Substitutions in an antibody Fv directed at the ribonuclease P protein component

The starting design is an antibody Fv that sits against a largely helical face of its target, the ribonuclease P protein component. All structures here are models, and all effects on binding are predicted from them rather than measured.

Target sequence: MQVLSKRSEFLAAARARRQGSKGMMVQGRNRGDGDGTRVGFTCSKKVGNAVARNRAKRRLREVARIVLPSHGKPGWDYVLIGRATETALRPFEQLQGDLIHALKKIHNAPRRKD

Starting design: VH: QVQLQESGPGLVKPSETLSLTCTVSGFSITRFLWHWVRQAPGKGLEWLGVIYTPDVTDYNTPFTSRLTISVDTSKNQFSLKLSSVTAADTAVYYCARSLYNALDHWGQGTLVTVSS VL: EIVLTQSPDFQSVTPKEKVTITCRASQSVQSFLHWYQQKPDQSPKLLIKHATELASGIPSRFSGSGSGTDFTLTINSLEAEDAATYYCQQSRSSIWTFGQGTKLEIK

Computed backbone of the complex, before any changes:
Amino acid sequence: MQVLSKRSEFLAAARARRQGSKGMMVQGRNRGDGDGTRVGFTCSKKVGNAVARNRAKRRLREVARIVLPSHGKPGWDYVLIGRATETALRPFEQLQGDLIHALKKIHNAPRRKD
Amino acid sequence: QVQLQESGPGLVKPSETLSLTCTVSGFSITRFLWHWVRQAPGKGLEWLGVIYTPDVTDYNTPFTSRLTISVDTSKNQFSLKLSSVTAADTAVYYCARSLYNALDHWGQGTLVTVSS
Amino acid sequence: EIVLTQSPDFQSVTPKEKVTITCRASQSVQSFLHWYQQKPDQSPKLLIKHATELASGIPSRFSGSGSGTDFTLTINSLEAEDAATYYCQQSRSSIWTFGQGTKLEIK
Repeated sequence: MQVLSKRSEFLAAARARRQGSKGMMVQGRNRGDGDGTRVGFTCSKKVGNAVARNRAKRRLREVARIVLPSHGKPGWDYVLIGRATETALRPFEQLQGDLIHALKKIHNAPRRKD
Repeated sequence: QVQLQESGPGLVKPSETLSLTCTVSGFSITRFLWHWVRQAPGKGLEWLGVIYTPDVTDYNTPFTSRLTISVDTSKNQFSLKLSSVTAADTAVYYCARSLYNALDHWGQGTLVTVSS
Repeated sequence: EIVLTQSPDFQSVTPKEKVTITCRASQSVQSFLHWYQQKPDQSPKLLIKHATELASGIPSRFSGSGSGTDFTLTINSLEAEDAATYYCQQSRSSIWTFGQGTKLEIK
């Protein structure tokens, strides 16, 4: 599973669908291609200092590793966004549920066209 | 320390609804993911579905129209309802929990026989 | 649907022998493959998670290997208590499936 690294990829995801949950915010963008699932991780200074942000990112990477193979879709970009306190402290299985719930909501949302 | 106990009727008539409850002790039901798995006599294991929190589930394809998995957090229980049963639904039914997508705790199982 | 095919279906084995059981997936499951042991009239018990990780409390004579589509469970010096049916299970899909099972009996 490929990791997003370019600012333009994060900006494109930020303009697309999103769903919040207690343990994270999730953005999802259908690229409209047949390539693999891609994922990015963001923890702003609202999450805390560098140590707190790194802990939150580590937990988001692990939940993505467990969930996206089964619940992510080919041709989609996802960005997982950390939340202060909850991303670091919420039981891991509840983070799994948060991500699965968010993915189902994002995938089932009506597609908006310009 | 986590214990799972299935309960419900052992005999169900064809066309009726099979209803089972799994009582969870040792931890809050909100901390894990909860599954139903069955095993027909002399046969292999068949995964039925999982409940995430809140009201989000995944069901195995043959059961999507007949299966409901639900949770009662106040009783620390989750349940299975399988409608329109036939003799093919006769099996031992297990409740189980998953951690990192592995089924690490199982109930003892309860035999449900579908017979007129 | 991801189909898991185990081999052999049945094996009669002698204590102290090395035993291998295979699981082949119809498409890649990466490392999302788990092994369970079920003794007669008992619930299944997790042995190996994520292809290679020994579950808590499981004897070191059990090991798992493989990735993608081809997986192996190894019992390295069989004990009499290992007579059971063994199942692989994949969690790569949102729809989980088990292999058909491999029954080991003691000669």

HC and LC mark the binder's heavy and light chains, and residues with neither label belong to the target. Numbering is sequential along each chain.

The heavy chain lies along the target helix that includes Phe92 through Lys104. In CDR-H1, the backbone of HC Thr30 hydrogen-bonds to Gln94, and HC Leu33 rests against Gln96. In CDR-H2, HC Tyr52 covers Ile100, HC Val56 meets His101 and Lys104, and HC Asp58 forms a salt bridge with Lys104 and a hydrogen bond to His71. In CDR-H3, HC Leu99 touches Glu93, HC Tyr100 lies against Ile66 and Phe92, and HC Asn101 hydrogen-bonds to Gln96. LC Phe32, LC Arg92 and LC Ser94 gather around Pro69 and His71.

1. HC Pro54Tyr, in CDR-H2, is predicted to render the binder more potent. Proline makes no consistent contact. Tyrosine lies against Asp98 and His101 and hydrogen-bonds to Asp98 and the backbone of Lys22, so its reach and polar tip probably put an idle position to use. This variant becomes the best design so far.

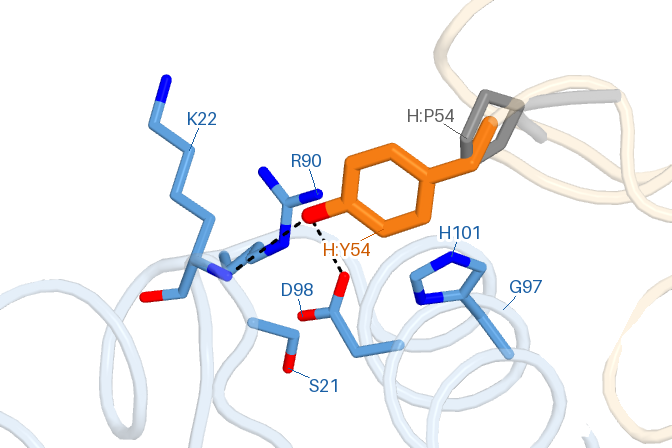
HC Pro54Tyr beside Lys22, Asp98 and His101, with the old side chain gray, the new one orange and target residues blue. In every panel, a dashed line is a polar contact in that particular model; some don't hold up in repeat predictions, and the text doesn't count them.

2. HC Asp58Asn, in CDR-H2, seems to hurt predicted binding severely. Asparagine has nearly the shape of aspartate but no charge, and the bonds to His71 and Lys104 fade to glancing contact. LC Phe32 also loses Pro69. The negative charge appears important beside the lysine, and aspartate stays.

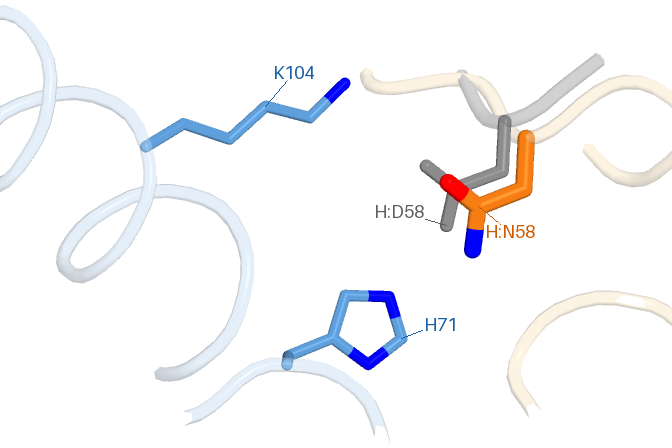
HC Asp58Asn with target His71 and Lys104.

3. The computed affinity of the HC Asp58Tyr/LC Ser94Gly variant comes out far behind the best design so far. Tyrosine leans on His71 and Ile100 but supplies neither the salt bridge nor the hydrogen bond. In CDR-L3, glycine gives up most of serine's contact with His71. Either loss could contribute, and a new contact between HC Tyr54 and Gly97 does not compensate. Neither substitution is kept.

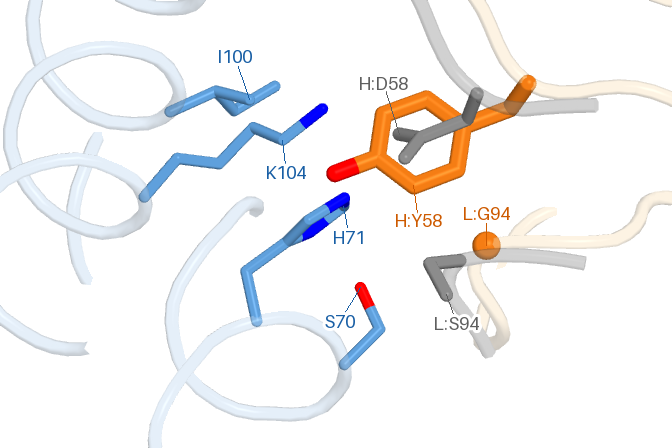
HC Asp58Tyr/LC Ser94Gly among target Ser70, His71, Ile100 and Lys104.

4. With HC Arg31Tyr, in CDR-H1, modelled binding gets worse. Arginine only skims Pro91, Glu93 and Gln94, whereas tyrosine settles against Pro91, so the contacts do not explain the decline. A loose attraction between arginine and Glu93 may be lost. Arginine is retained.

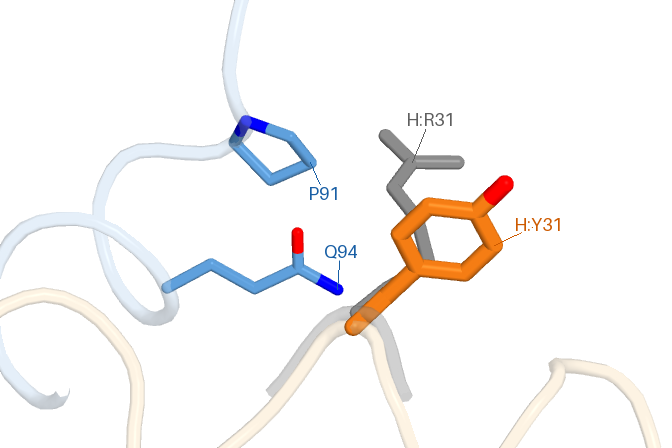
HC Arg31Tyr near target Pro91 and Gln94.

5. For LC Arg92His, in CDR-L3, the prediction is impaired binding. Both residues lie against Pro69, but arginine also hydrogen-bonds to that residue's backbone and makes a main-chain hydrogen bond with Ser70. The shorter histidine keeps neither bond, which plausibly accounts for the cost. The variant is set aside.

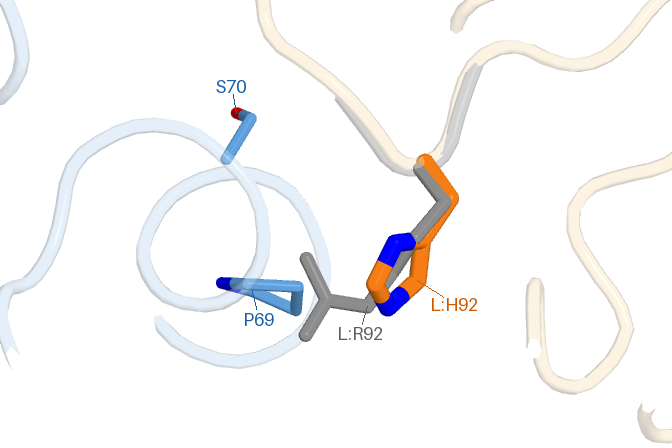
LC Arg92His beside target Pro69 and Ser70.

6. HC Phe32His/LC Phe32Tyr is expected to leave the binder less potent. The CDR-H1 position only grazes Glu93 with either side chain. In CDR-L1, tyrosine gains a hydrogen bond to the backbone of Arg65 but loses phenylalanine's fit against Ile66 and Pro69. This nonpolar patch may prefer an unsubstituted ring, although neither substitution is tested alone. Both are dropped.

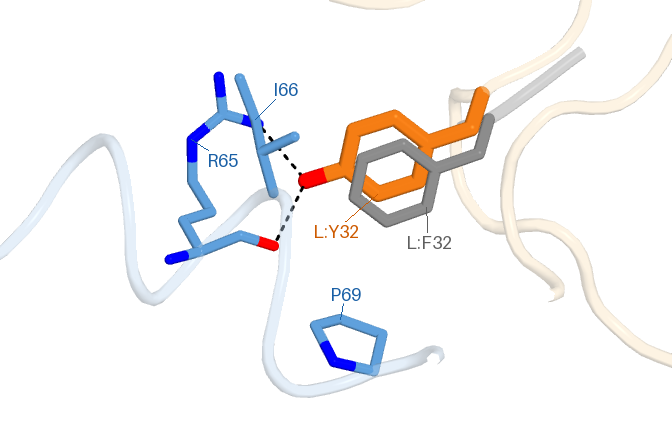
LC Phe32Tyr with target Arg65, Ile66 and Pro69.

7. HC Asp58Asn/LC Ser94Thr appears, in the model, to hurt binding badly. The original aspartate bonds to His71 and Lys104, and the serine touches His71. The variant cannot be placed reliably on the target, so its contacts are unknown. The outcome agrees with variant 2 but reveals little about threonine, and the pair is discarded.

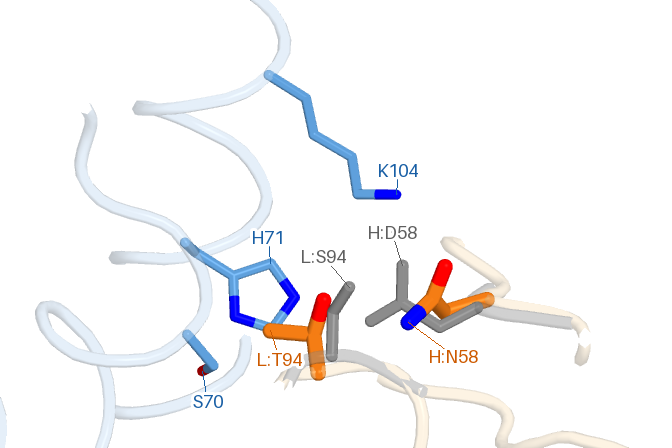
HC Asp58Asn/LC Ser94Thr laid onto the earlier design's pose, near target Ser70, His71 and Lys104.

8. In predicted affinity, HC Tyr100Phe/LC Ser94His falls behind the best design so far. In CDR-H3, phenylalanine still meets target Phe92, but the position's backbone hydrogen bond to Glu93 disappears. The light-chain histidine touches His71 as serine does. The missing bond or the added bulk in CDR-L3 could be responsible, and neither substitution goes forward.

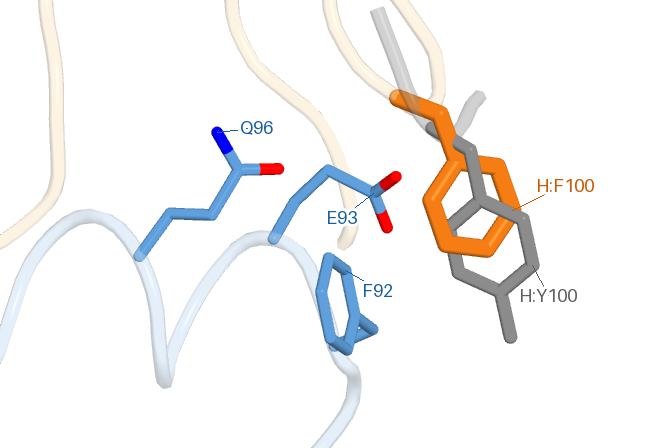
HC Tyr100Phe near target Phe92, Glu93 and Gln96.

9. When it comes to HC Asp58Tyr/LC His50Thr, computed binding gets much worse. Tyrosine rests on His71 without aspartate's polar bonds, and in CDR-L2 threonine loses histidine's faint contact with Ile66. HC Val56 also parts from Lys104, and LC Phe32 from Ile66. Removal of the aspartate is again a likely cause, and the variant is not kept.

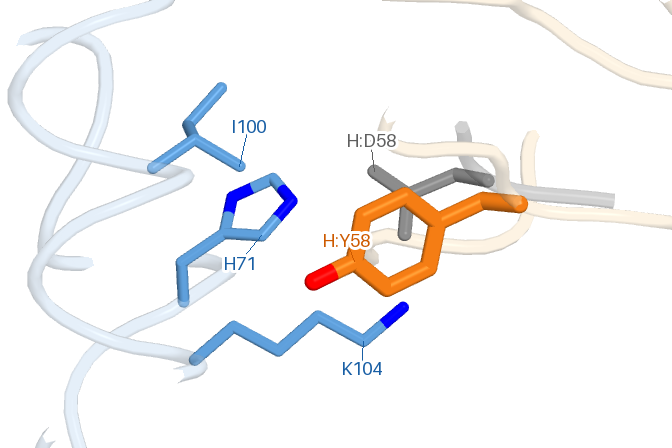
HC Asp58Tyr with target His71, Ile100 and Lys104.

10. The model indicates improved binding for HC Leu33His/HC Tyr100Arg. In the best design so far, the leucine rests on Glu93. Histidine keeps that contact, hydrogen-bonds to the Glu93 backbone and reaches Gln96. Arginine preserves tyrosine's contact with target Phe92 and its backbone bond to Glu93, while adding contact with Ile66 and a salt bridge to Glu62. Its hydrocarbon stem and charged tip seem suited to a nonpolar patch with an acidic edge. HC Arg31 also settles against Pro91. The credit cannot be divided, and both substitutions are carried forward.

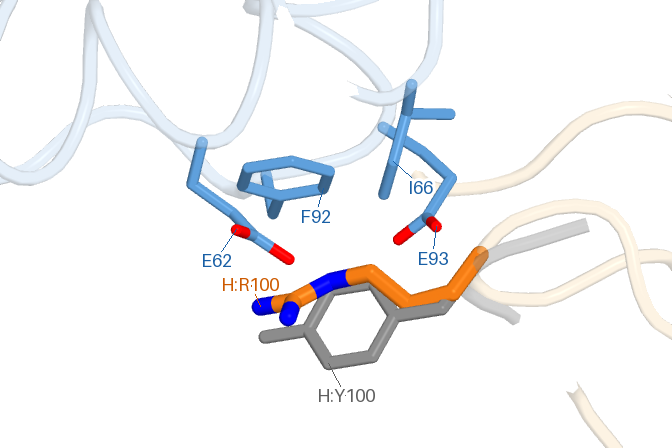
HC Tyr100Arg among target Glu62, Ile66, Phe92 and Glu93.

11. HC Val56Thr/HC Leu99Ile is predicted to make the binder more potent. In CDR-H2, threonine keeps valine's contact with Lys104 but not with His101. In CDR-H3, leucine by now only brushes Glu93, whereas isoleucine fits against it. The altered branching may fill that space better, or a hydroxyl may suit the surroundings of the lysine. The pair joins the best design so far.

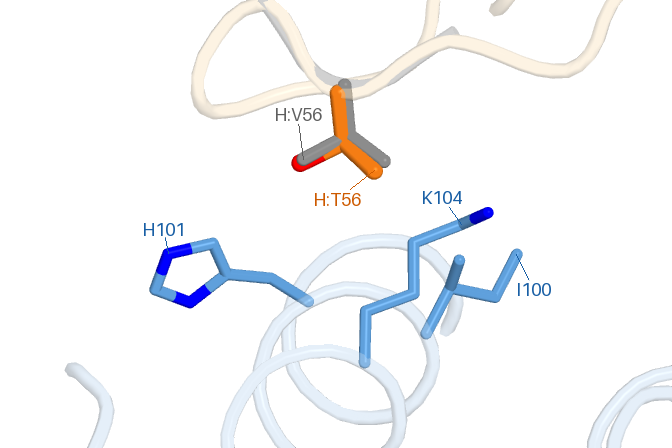
HC Val56Thr beside target Ile100, His101 and Lys104.

12. HC His33Tyr/HC Thr53Asn seems to weaken modelled binding. In CDR-H1, tyrosine keeps histidine's contacts and also touches Gly97, hydrogen-bonding to its backbone. In CDR-H2, asparagine trades threonine's packing against Gln94 for contact with Gly97 and hydrogen bonds to Asp98 and the Gln94 backbone. These richer contacts do not explain the result, though the new bonds may fail to repay the cost of displacing water. Neither substitution is adopted.

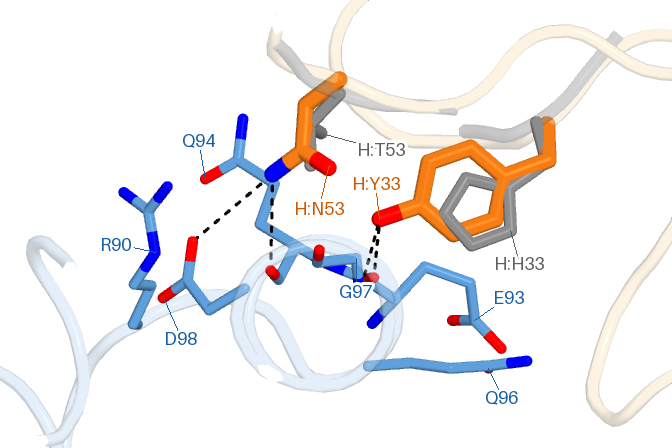
HC His33Tyr/HC Thr53Asn along target Glu93, Gln94, Gln96, Gly97 and Asp98.

13. Set against the best design so far, the expected affinity of HC Asp58Tyr/LC Ser31Tyr comes out behind. Here HC Tyr58 hydrogen-bonds to His71 and lies against both it and Lys104, which may partly offset the missing salt bridge. The CDR-L1 position remains at the fringe of Arg65. Elsewhere, HC Tyr54 gains contact with Ser21, while LC Ser94 loses His71. The variant is set aside.

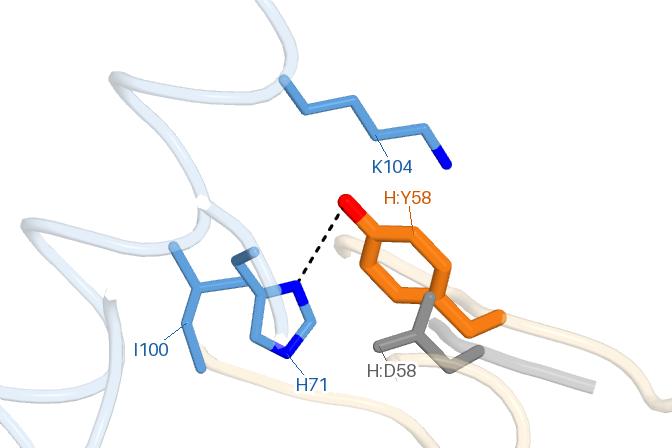
HC Asp58Tyr near target His71, Ile100 and Lys104.

14. With HC Tyr54Thr/HC Ile99Asn, predicted binding stays about where it was. Threonine gives up tyrosine's bonds to Lys22 and Asp98, but keeps His101 and nestles against Gly97, hydrogen-bonding to its backbone. Asparagine loosens isoleucine's contact with Glu93, while HC His33 gains a hydrogen bond to Glu93 and loses Gln96. Gains and losses may cancel, and the best design so far is unchanged.

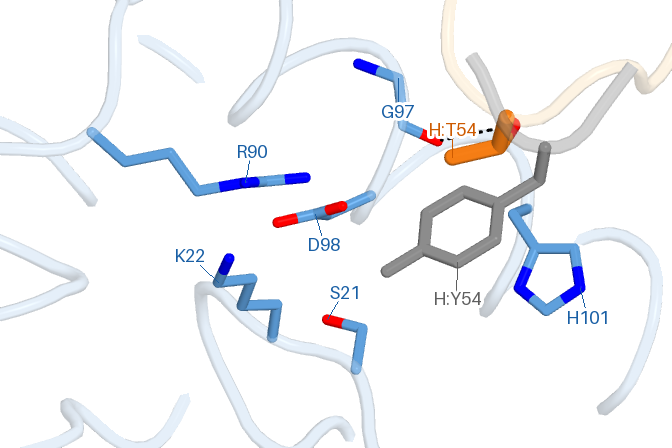
HC Tyr54Thr with target Lys22, Gly97, Asp98 and His101.

15. The computed result for LC Phe32Leu/LC Ser93His is impaired binding. Leucine reaches Pro69 but not Ile66, suggesting that it takes a ring to span the patch. The CDR-L3 position hardly meets Ser70 before or after. HC Tyr54 also loses its bond to Lys22, LC Ser94 loses His71, and HC Arg100 comes near the like charge of Arg65, so the cost may be spread widely. Both substitutions are dropped.

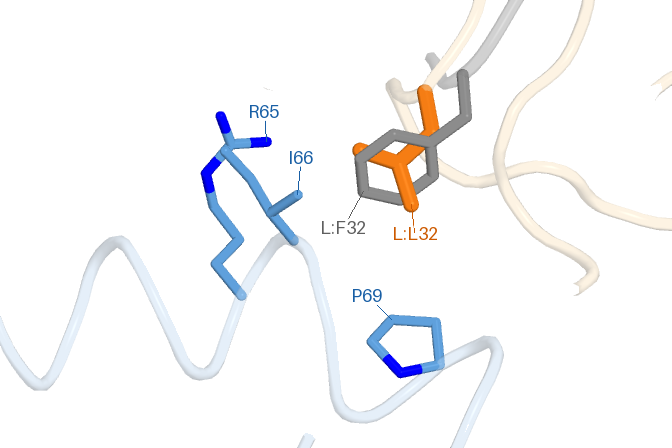
LC Phe32Leu beside target Arg65, Ile66 and Pro69.

16. HC Tyr52Arg/HC Ile99Leu is predicted to render the binder far less potent. Arginine still lies on Ile100, but brings a charge to a nonpolar contact, and the restored leucine loosens contact with Glu93. HC His33 and HC Thr53 lose their packing against Gln96 and Gln94, respectively, and HC Asn101 loses its hydrogen bond to Gln96. The pair appears to disturb the fit along the helix and is not kept.

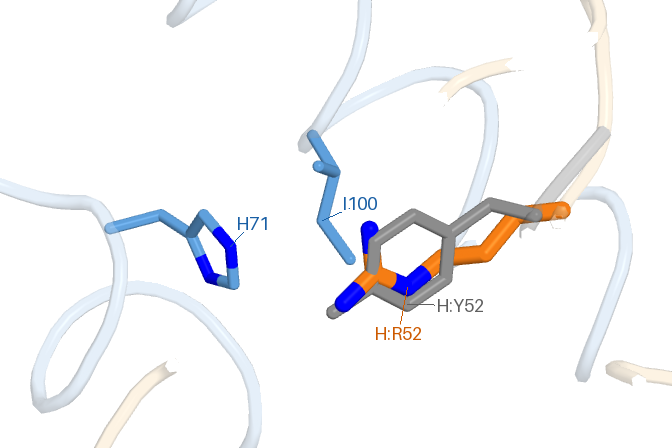
HC Tyr52Arg near target His71 and Ile100.

The best design overall is variant 11, which carries HC Leu33His/HC Pro54Tyr/HC Val56Thr/HC Leu99Ile/HC Tyr100Arg. It is predicted to bind far better than the starting design, and its interface is modelled with confidence.

Final design: VH: QVQLQESGPGLVKPSETLSLTCTVSGFSITRFHWHWVRQAPGKGLEWLGVIYTYDTTDYNTPFTSRLTISVDTSKNQFSLKLSSVTAADTAVYYCARSIRNALDHWGQGTLVTVSS VL: EIVLTQSPDFQSVTPKEKVTITCRASQSVQSFLHWYQQKPDQSPKLLIKHATELASGIPSRFSGSGSGTDFTLTINSLEAEDAATYYCQQSRSSIWTFGQGTKLEIK

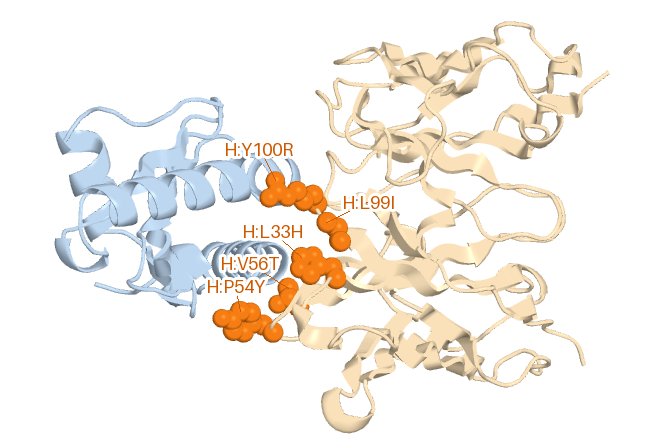
The whole final complex, with the target pale blue, the binder pale orange and side chains that differ from the start shown as orange spheres.

Against this target, the predictions most consistently favor aspartate at HC 58, bridging His71 and Lys104. Along the same helix as that lysine, they favor tyrosine at HC 52 over Ile100 and a hydrogen-bonding side chain at HC 54, where tyrosine helps on its own and threonine holds level as part of a pair. HC His33 at Glu93 and HC Arg100 at Glu62 are favored together, as are the compact, branched HC Thr56 and HC Ile99. On the light chain, they favor LC Phe32 spanning Ile66 and Pro69, and LC Arg92 bonding to the backbone nearby.

The predictions argue against neutralizing HC 58, shortening LC Arg92 to histidine or replacing HC Arg31 with tyrosine. On the less direct evidence of paired substitutions, they also argue against a positive charge at HC 52 and a smaller or more polar side chain at LC 32. Added hydrogen bonds alone do not ensure better predicted binding.